Designing a minibinder for a TIGR00725 family protein

The target is a TIGR00725 family protein.

Target sequence: MRVSVIGASAPSADATENAHEVGRLLAERGHTVVCGGLGGVMRAACRGASEAGGHTIGILPGEDRDAANEYVATAIATGLGHARNALVVLNGDAVIAVDGAGGTLSEVGLSSVYDRPIAGLGAADAPHVEAVETPAEAVDYVEARVD

Starting binder: DNILEQYKSPEELLEAFKKTVDKYKETGDKEYQEETDELFDALLEHALETGDKTVIKQATAYIASKL

Computed backbone of the complex, before any changes:
């Protein structure tokens, strides 16, 4: 399946490790990482997935595909800025939020709009977000919710 | 101060969003991108507050049509 990974642009070291492990596990289990294609959590998840031989898709806010982090295999330029977050969520079967996504109303709110299961690993408390404690729990949760 | 207060309906907000997207695509002027971001966030707030997802999904379909 495709799993959208969202999170902080300047994550803690622990969040960076968690995002990397989420990406690695998703790739090992045959899933594709979808993200906004930039740095922080997104870059760490793409790195973990790439190192494990998985596919990574970056849906960028700007018009230049080369703005994608170096671990994005398929970069999609949009020129839509913040609004491209709708496409990030829409193109995942589920969402994993890592660190700091709680201050980001757009992706968490959009997961509710599009009825995407969402696991939070060190992320915001929201009614529809399942709080988990490990990368493995996050991946297990989204797999269980998306047949 | 709230952009939602400038518009009498979510449909008017959607039309403003579409026009601003078009202006950004025509001009490349980042002020239109910033306005697009504000209007999109307002459409999302409407959907979350009311449970009516129709207008935000129409906004998403519009931006997808521009790719």
């Amino acid at each position: 399946m495709r799993v959208s990974v969202i999170g902080a642009s300047a994550p803690s070291a622990d969040a960076t490790e968690n995002a990397h492990e989420v990406g690695r596990l998703l790739a090992e289990r045959g899933h594709t990482v979808v993200c906004g294609g930039l740095g922080g959590v997104m870059r760490a998840a793409c790195r973990g997935a790439s190192e494990a031989g998985g596919h990574t898709i970056g849906i960028l806010p700007g018009e230049d595909r080369d703005a994608a982090n170096e671990y994005v295999a398929t970069a999609i330029a949009t020129g839509l800025g913040h609004a491209r977050n709708a496409l990030v969520v829409l193109n995942g079967d589920a969402v994993i939020a890592v660190d700091g996504a709680g201050g980001t109303l757009s992706e968490v709110g959009l997961s509710s709009v599009y009825d995407r299961p969402i696991a939070g690993l060190g992320a915001a408390d929201a009614p529809h977000v399942e709080a988990v404690e490990t990368p493995a729990e996050a991946v297990d949760y989204v797999e269980a919710r998306v047949d | 101060d709230n952009i939602l207060e400038q518009y009498k309906s979510p449909e008017e907000l959607l039309e403003a969003f579409k026009k601003t997207v078009d202006k950004y695509k025509e001009t490349g002027d980042k002020e239109y991108q910033e306005e697009t971001d504000e209007l999109f966030d307002a459409l999302l707030e409407h959907a979350l507050e009311t449970g009516d997802k129709t207008v935000i999904k129409q906004a998403t379909a519009y931006i997808a049509s521009k790719l």

All structures and binding outcomes described here were computed rather than measured.

1. The first candidate combined Q33N and D37G in the binder's third helix. Gln33 had rested on target Gly81, and Asp37 had packed against target His82 and hydrogen-bonded to its backbone. The resulting binder was predicted to be far tighter than the start and became the working design. Asn33 kept Gly81 and took over both His82 interactions, Gly37 made no lasting contact, and binder Tyr24 settled onto target Leu80 and Gly81. Removing the Asp37 side chain may have let this loop approach more closely, though neither replacement was tested alone.

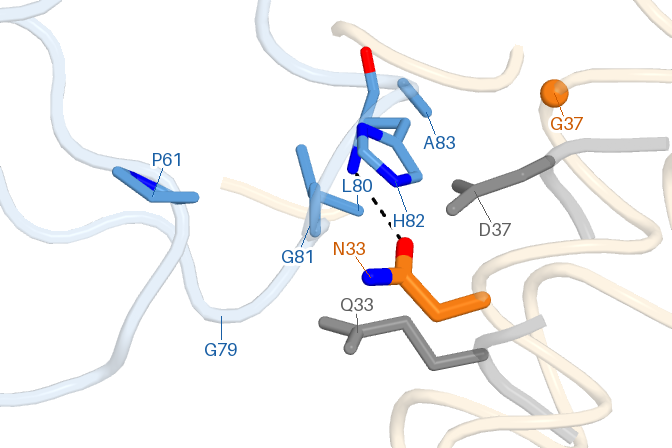
Q33N and D37G beside target Leu80, Gly81 and His82, with old side chains gray, new ones orange and target residues blue. Only one of the repeated predictions is pictured each time, with dashes for its possible hydrogen bonds; the text counts only contacts that most of the models share.

2. Next came N33Q and E34Y. Asn33 had held target Gly81 and His82, while Glu34 had no stable partner. The model expected binding to fall, and the working design stayed. Gln33 left His82 to hydrogen-bond with the backbone of target Gly79, binder Tyr24 lost its packing, and Tyr34 found no partner. Glutamine's extra methylene probably put the amide in a less useful place.

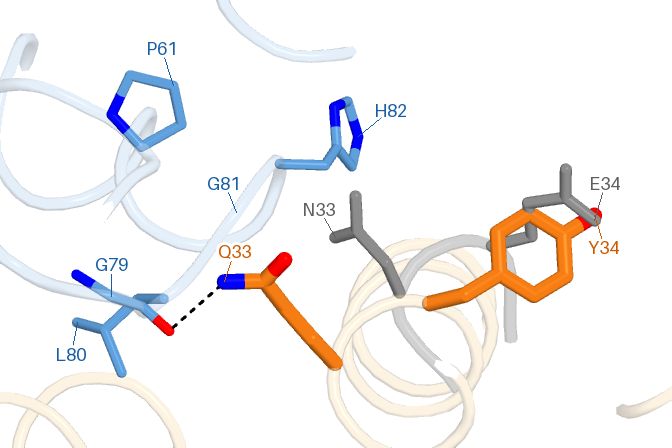
N33Q and E34Y near target Gly79, Leu80, Gly81 and His82.

3. V21L and E34D changed a valine that only grazed target Leu80 and a glutamate with no steady contact. Predicted binding was enhanced, and both were carried forward. Leu21 packed on Leu80, as now did binder Lys25, while Asp34 just brushed target His82. The longer hydrophobic side chain at 21 seems the likelier contributor.

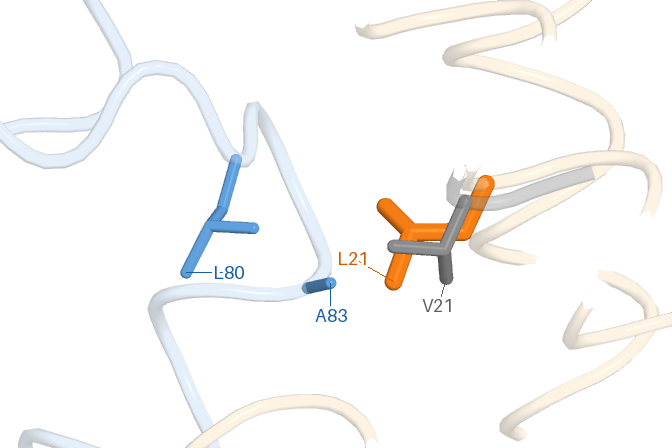
V21L with target Leu80 and Ala83.

4. K25V and L44D replaced a lysine lying on target Leu80 and a leucine covering target Ser106, Gly109 and Leu110. The computed verdict was an impaired binder, which was set aside. Val25 hardly reached the loop, binder Leu21 lost Leu80, and Asp44 retained only Gly109. Both the thinner cover on Leu80 and a carboxylate against a largely nonpolar surface could have cost binding.

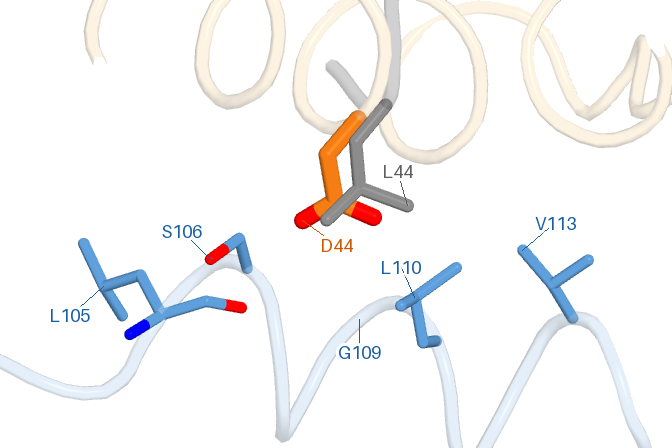
L44D facing target Ser106, Gly109 and Leu110.

5. Y24H and I63Y altered the tyrosine on target Leu80 and Gly81 and the isoleucine on target Ala83 and Leu87. This candidate was modelled as a far looser binder than the working design and was dropped. It could not be placed reliably on the target, so its contacts are unknown. Tyrosine may be too bulky at 63, or histidine too small and polar at 24.

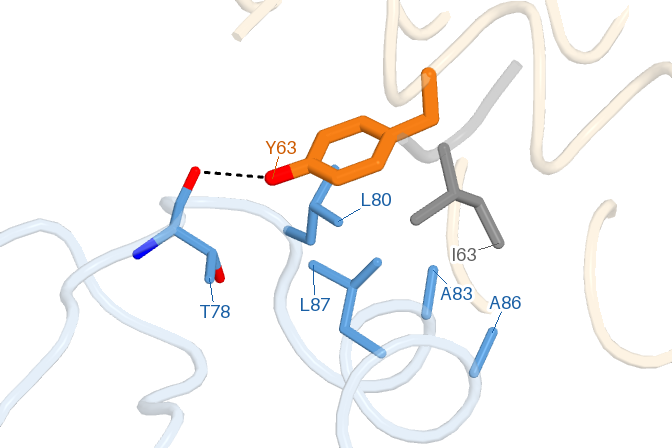
I63Y near target Ala83, Ala86 and Leu87.

6. Y24W and K66E involved two residues that both lay against target Leu80, with Tyr24 also on Gly81. The model expected binding to fall, so neither was kept. Trp24 held Gly81 and hydrogen-bonded to the backbone of target Gly79 but left Leu80, which Glu66 scarcely touched. The new bond apparently did not repay the lost hydrophobic packing.

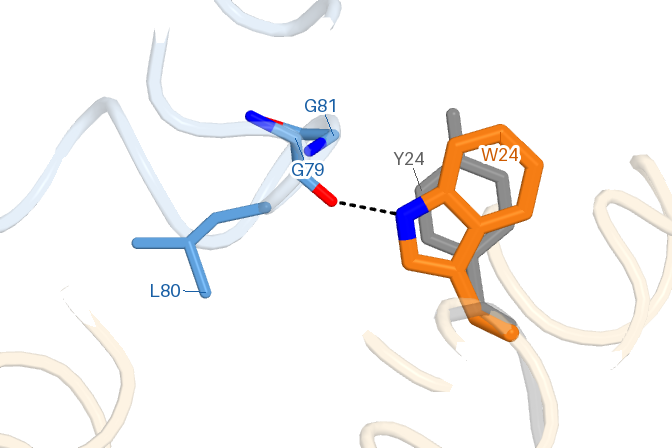
Y24W beside target Gly79, Leu80 and Gly81.

7. This candidate carried K25R, F40L and L44T. Lys25 had touched target Leu80, Phe40 target Leu110, and Leu44 target Ser106, Gly109 and Leu110. Following these replacements, predicted binding was enhanced, and this became the working design. Arg25 stayed on Leu80, Leu40 moved to Ser106, and Thr44 kept Ser106 and Gly109. Binder Asp41 now packed on target Leu105 and gained hydrogen bonds to Ser106. Smaller side chains at 40 and 44 may have let the helices draw together, but the three effects cannot be separated.

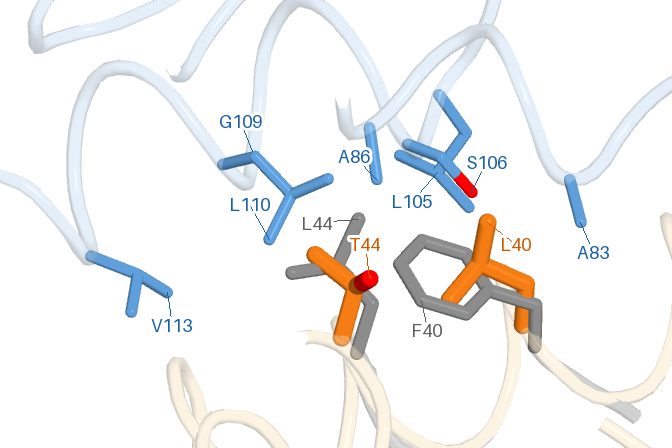
L44T and F40L opposite target Leu105, Ser106, Gly109 and Leu110.

8. P10A, A16G and K23A changed three second-helix residues with no steady target contact. The predicted verdict was an equivalent binder, and the working design was retained. The new residues made no contact either, which probably explains the indifference.

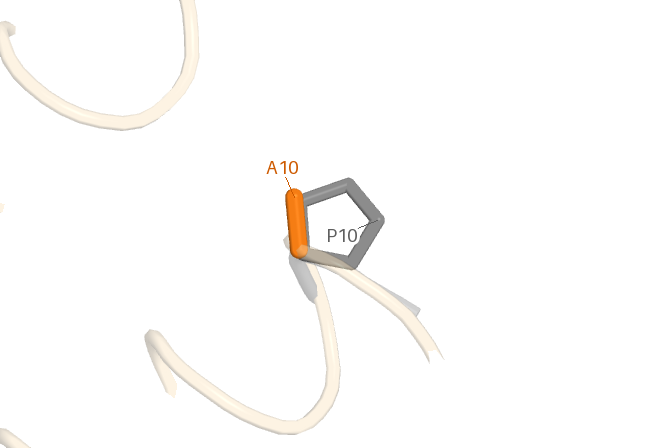
P10A, with no target residue close enough to be drawn.

9. D41M and A47L replaced the aspartate engaging target Leu105 and Ser106 and an alanine just within reach of target Val113. The result was a far looser binder in the prediction, and it was discarded. Met41 packed on target Gly102 and Leu105 but lost the Ser106 hydrogen bonds, which its side chain is poorly equipped to make. Leu47 met target Gly109, while binder Lys53 and Lys57 lost contacts with target Val113 and Tyr114, suggesting that the added bulk shifted the fourth helix.

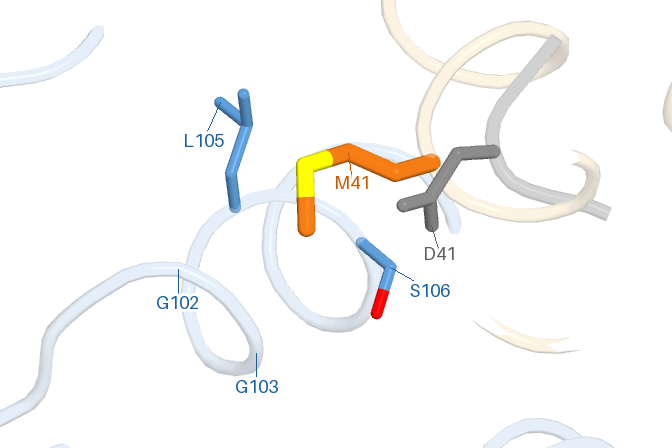
D41M near target Gly102, Leu105 and Ser106.

10. Y24W returned, this time with A47R. Tyr24 had covered target Leu80 and Gly81, and Ala47 had grazed target Val113. The model expected binding to fall sharply, and the pair was rejected. Trp24 again traded Leu80 for a hydrogen bond to target Gly79. Arg47 packed on Val113, but the backbone of binder Asp41 lost its bond to target Ser106, as though the long side chain had wedged the helices apart.

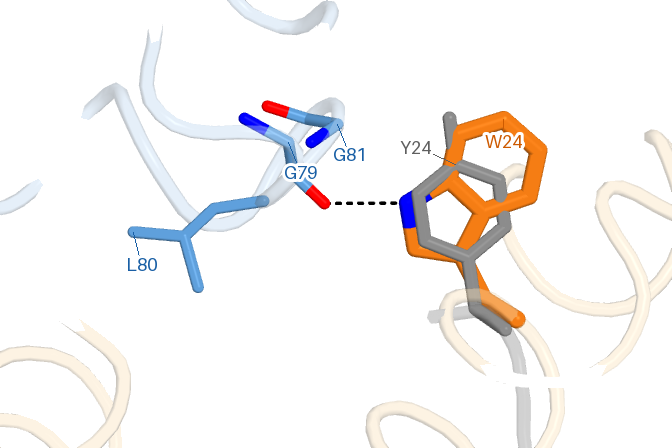
Y24W with target Gly79, Leu80 and Gly81.

11. E26A and T60V changed a glutamate with no regular target partner and a threonine that packed on and hydrogen-bonded to target Tyr114. Predicted binding was essentially unaltered, and the working design stood. Ala26 made no contact, and Val60, close to threonine in shape, kept the packing without the hydrogen bond. That bond therefore seemed to contribute little.

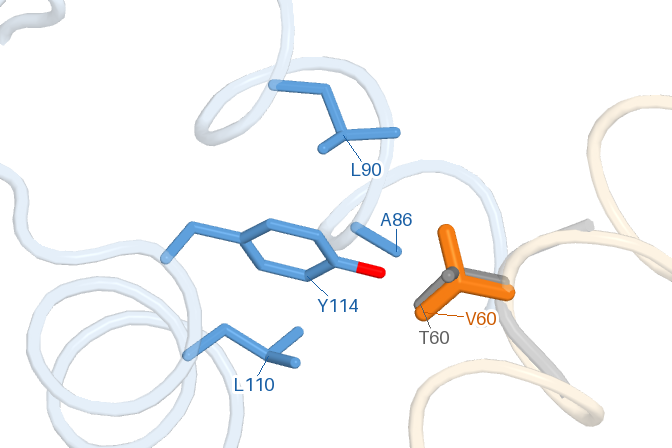
T60V near target Leu110 and Tyr114.

12. L21R and L48E put charges in place of two leucines, the first on target Leu80 and Ala83 and the second on target Gly109. The computed verdict was a severely impaired binder, which went no further. Both new residues kept those partners, but binder Arg25 lost Leu80, and binder Asp41 lost target Leu105 and one bond to Ser106. Partly burying charges against nonpolar surface was probably costly.

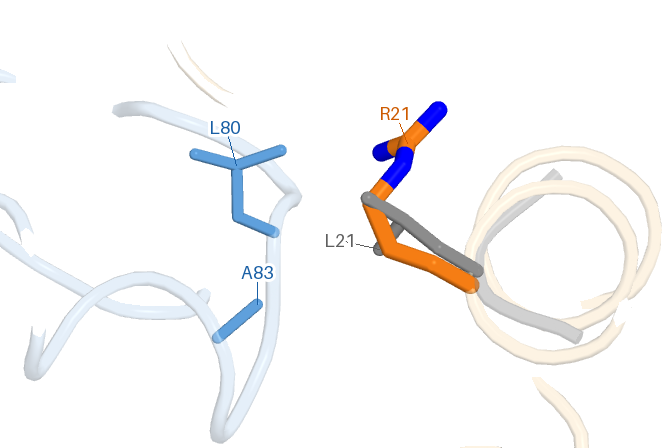
L21R against target Leu80 and Ala83.

13. N33H and L48H replaced the asparagine on target Gly81 and His82 and the leucine on target Gly109. The resulting binder was predicted to be much looser, so the working design remained. His33 reproduced the asparagine's contacts, whereas His48 lost touch with the target and binder Asp41 slipped off target Leu105. That points tentatively to position 48, although a poorer fit at 33 cannot be excluded.

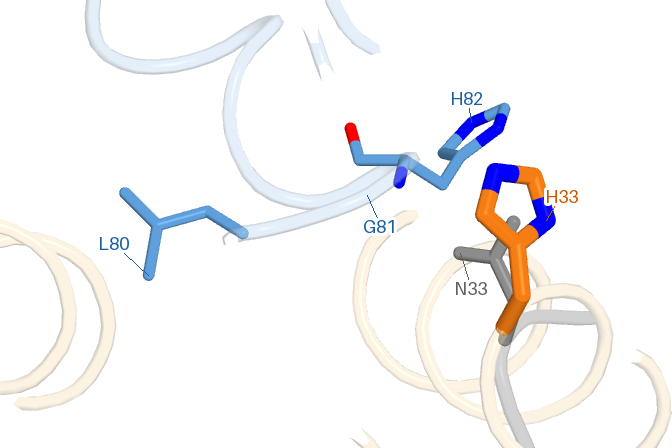
N33H beside target Gly81 and His82.

14. T44D was paired with I63Y. Thr44 had sat on target Ser106 and Gly109, and Ile63 on target Ala83 and Leu87. The model expected binding to drop steeply, and neither replacement was adopted. With no trustworthy binding arrangement, there were no contacts to interpret. Each new residue had already appeared in a candidate predicted to be weaker, and both candidates with Tyr63 had uncertain placement, hinting that its ring did not fit.

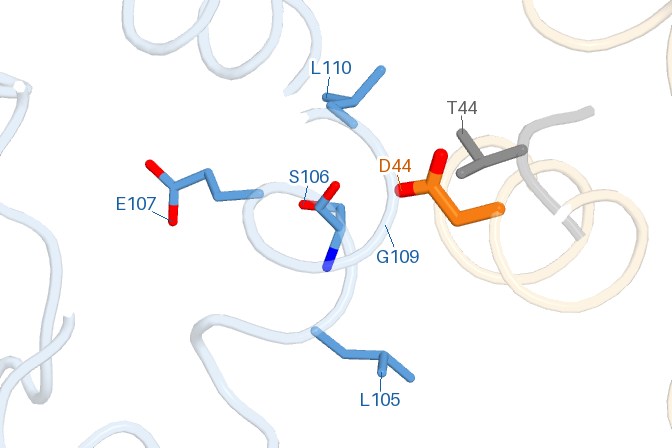
T44D near target Ser106, Gly109 and Leu110.

15. R25N and A47K changed the arginine on target Leu80 and the alanine at the edge of target Val113. Predicted binding was greatly reduced, and the candidate was set aside. Asn25, like valine earlier, seemed too short to cover Leu80. Lys47 packed on Val113 and hydrogen-bonded to target Ser112, yet binder Asp41 again lost its backbone bond to target Ser106, consistent with crowding at 47.

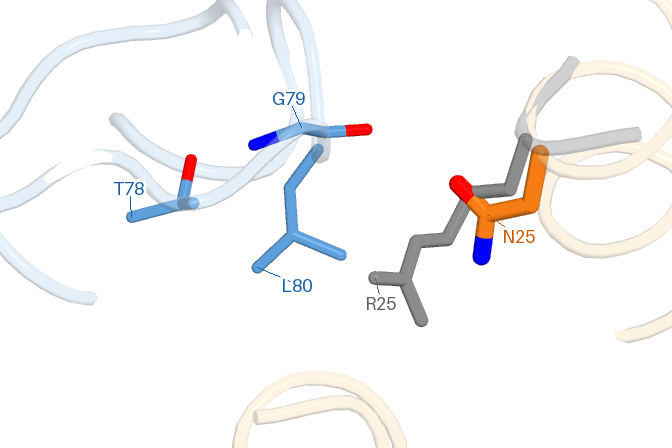
R25N beside target Thr78, Gly79 and Leu80.

16. N33D, D41N and T44V preserved side-chain shape while changing polarity. Asn33 had engaged target Gly81 and His82, Asp41 target Leu105 and Ser106, and Thr44 target Ser106 and Gly109. The predicted verdict was an equivalent binder, leaving the working design in place. Asp33 added hydrogen bonds to His82, Asn41 kept Leu105 and one bond to Ser106, and Val44 also reached target Leu110. Either gains offset losses, or shape mattered more than charge at 33 and 41.

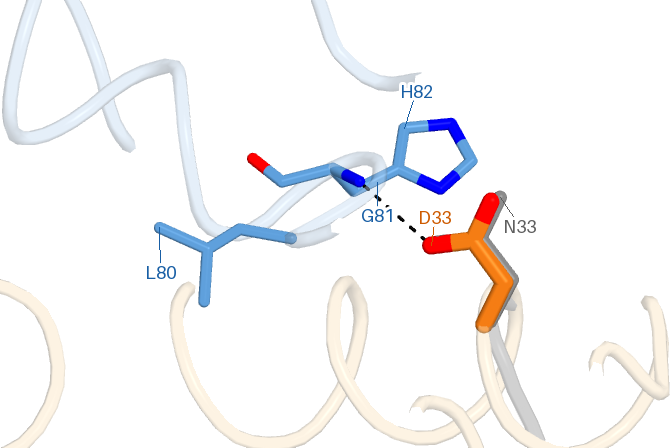
N33D with target Leu80, Gly81 and His82.

The best design overall was candidate 7, predicted to bind far better than the start and with a confidently modelled interface. It carried V21L, K25R, Q33N, E34D, D37G, F40L and L44T.

Final binder: DNILEQYKSPEELLEAFKKTLDKYRETGDKEYNDETGELLDALTEHALETGDKTVIKQATAYIASKL

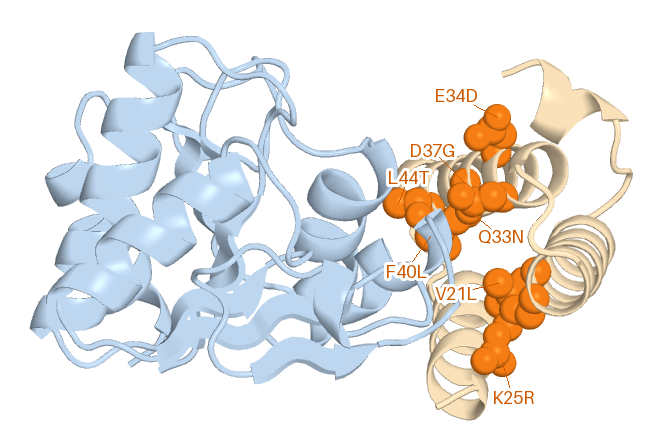
The whole final complex, with the target pale blue, the binder pale orange and side chains that differ from the start as orange spheres.

Since replacements always came in groups, preferences at single positions are inferences. Around target Leu80, the predictions favor a cover of binder Leu21, Tyr24 and the long aliphatic stems of Arg25 (or lysine) and Lys66. Target His82 suits a short hydrogen-bonding residue at binder position 33, asparagine or aspartate, with glycine at 37.

Along the target helix from Leu105 to Tyr114, they favor binder Leu40, aspartate or asparagine at 41 to bond with target Ser106, a compact, uncharged threonine or valine at 44, a small Ala47 and a hydrophobic Leu48. On the binder's fourth helix, Ile63 suits target Ala83 and Leu87, and threonine or valine at 60 suits target Tyr114. Binder Lys53, Ile56 and Lys57, never varied, cover target Val113, with Lys53 forming a salt bridge to target Asp115.

The predictions argue against bulk at binder position 47, tyrosine at 63, tryptophan at 24, short side chains at 25, and charges at 21, 44 or 48. New hydrogen bonds did not rescue candidates that gave up packing on target Leu80.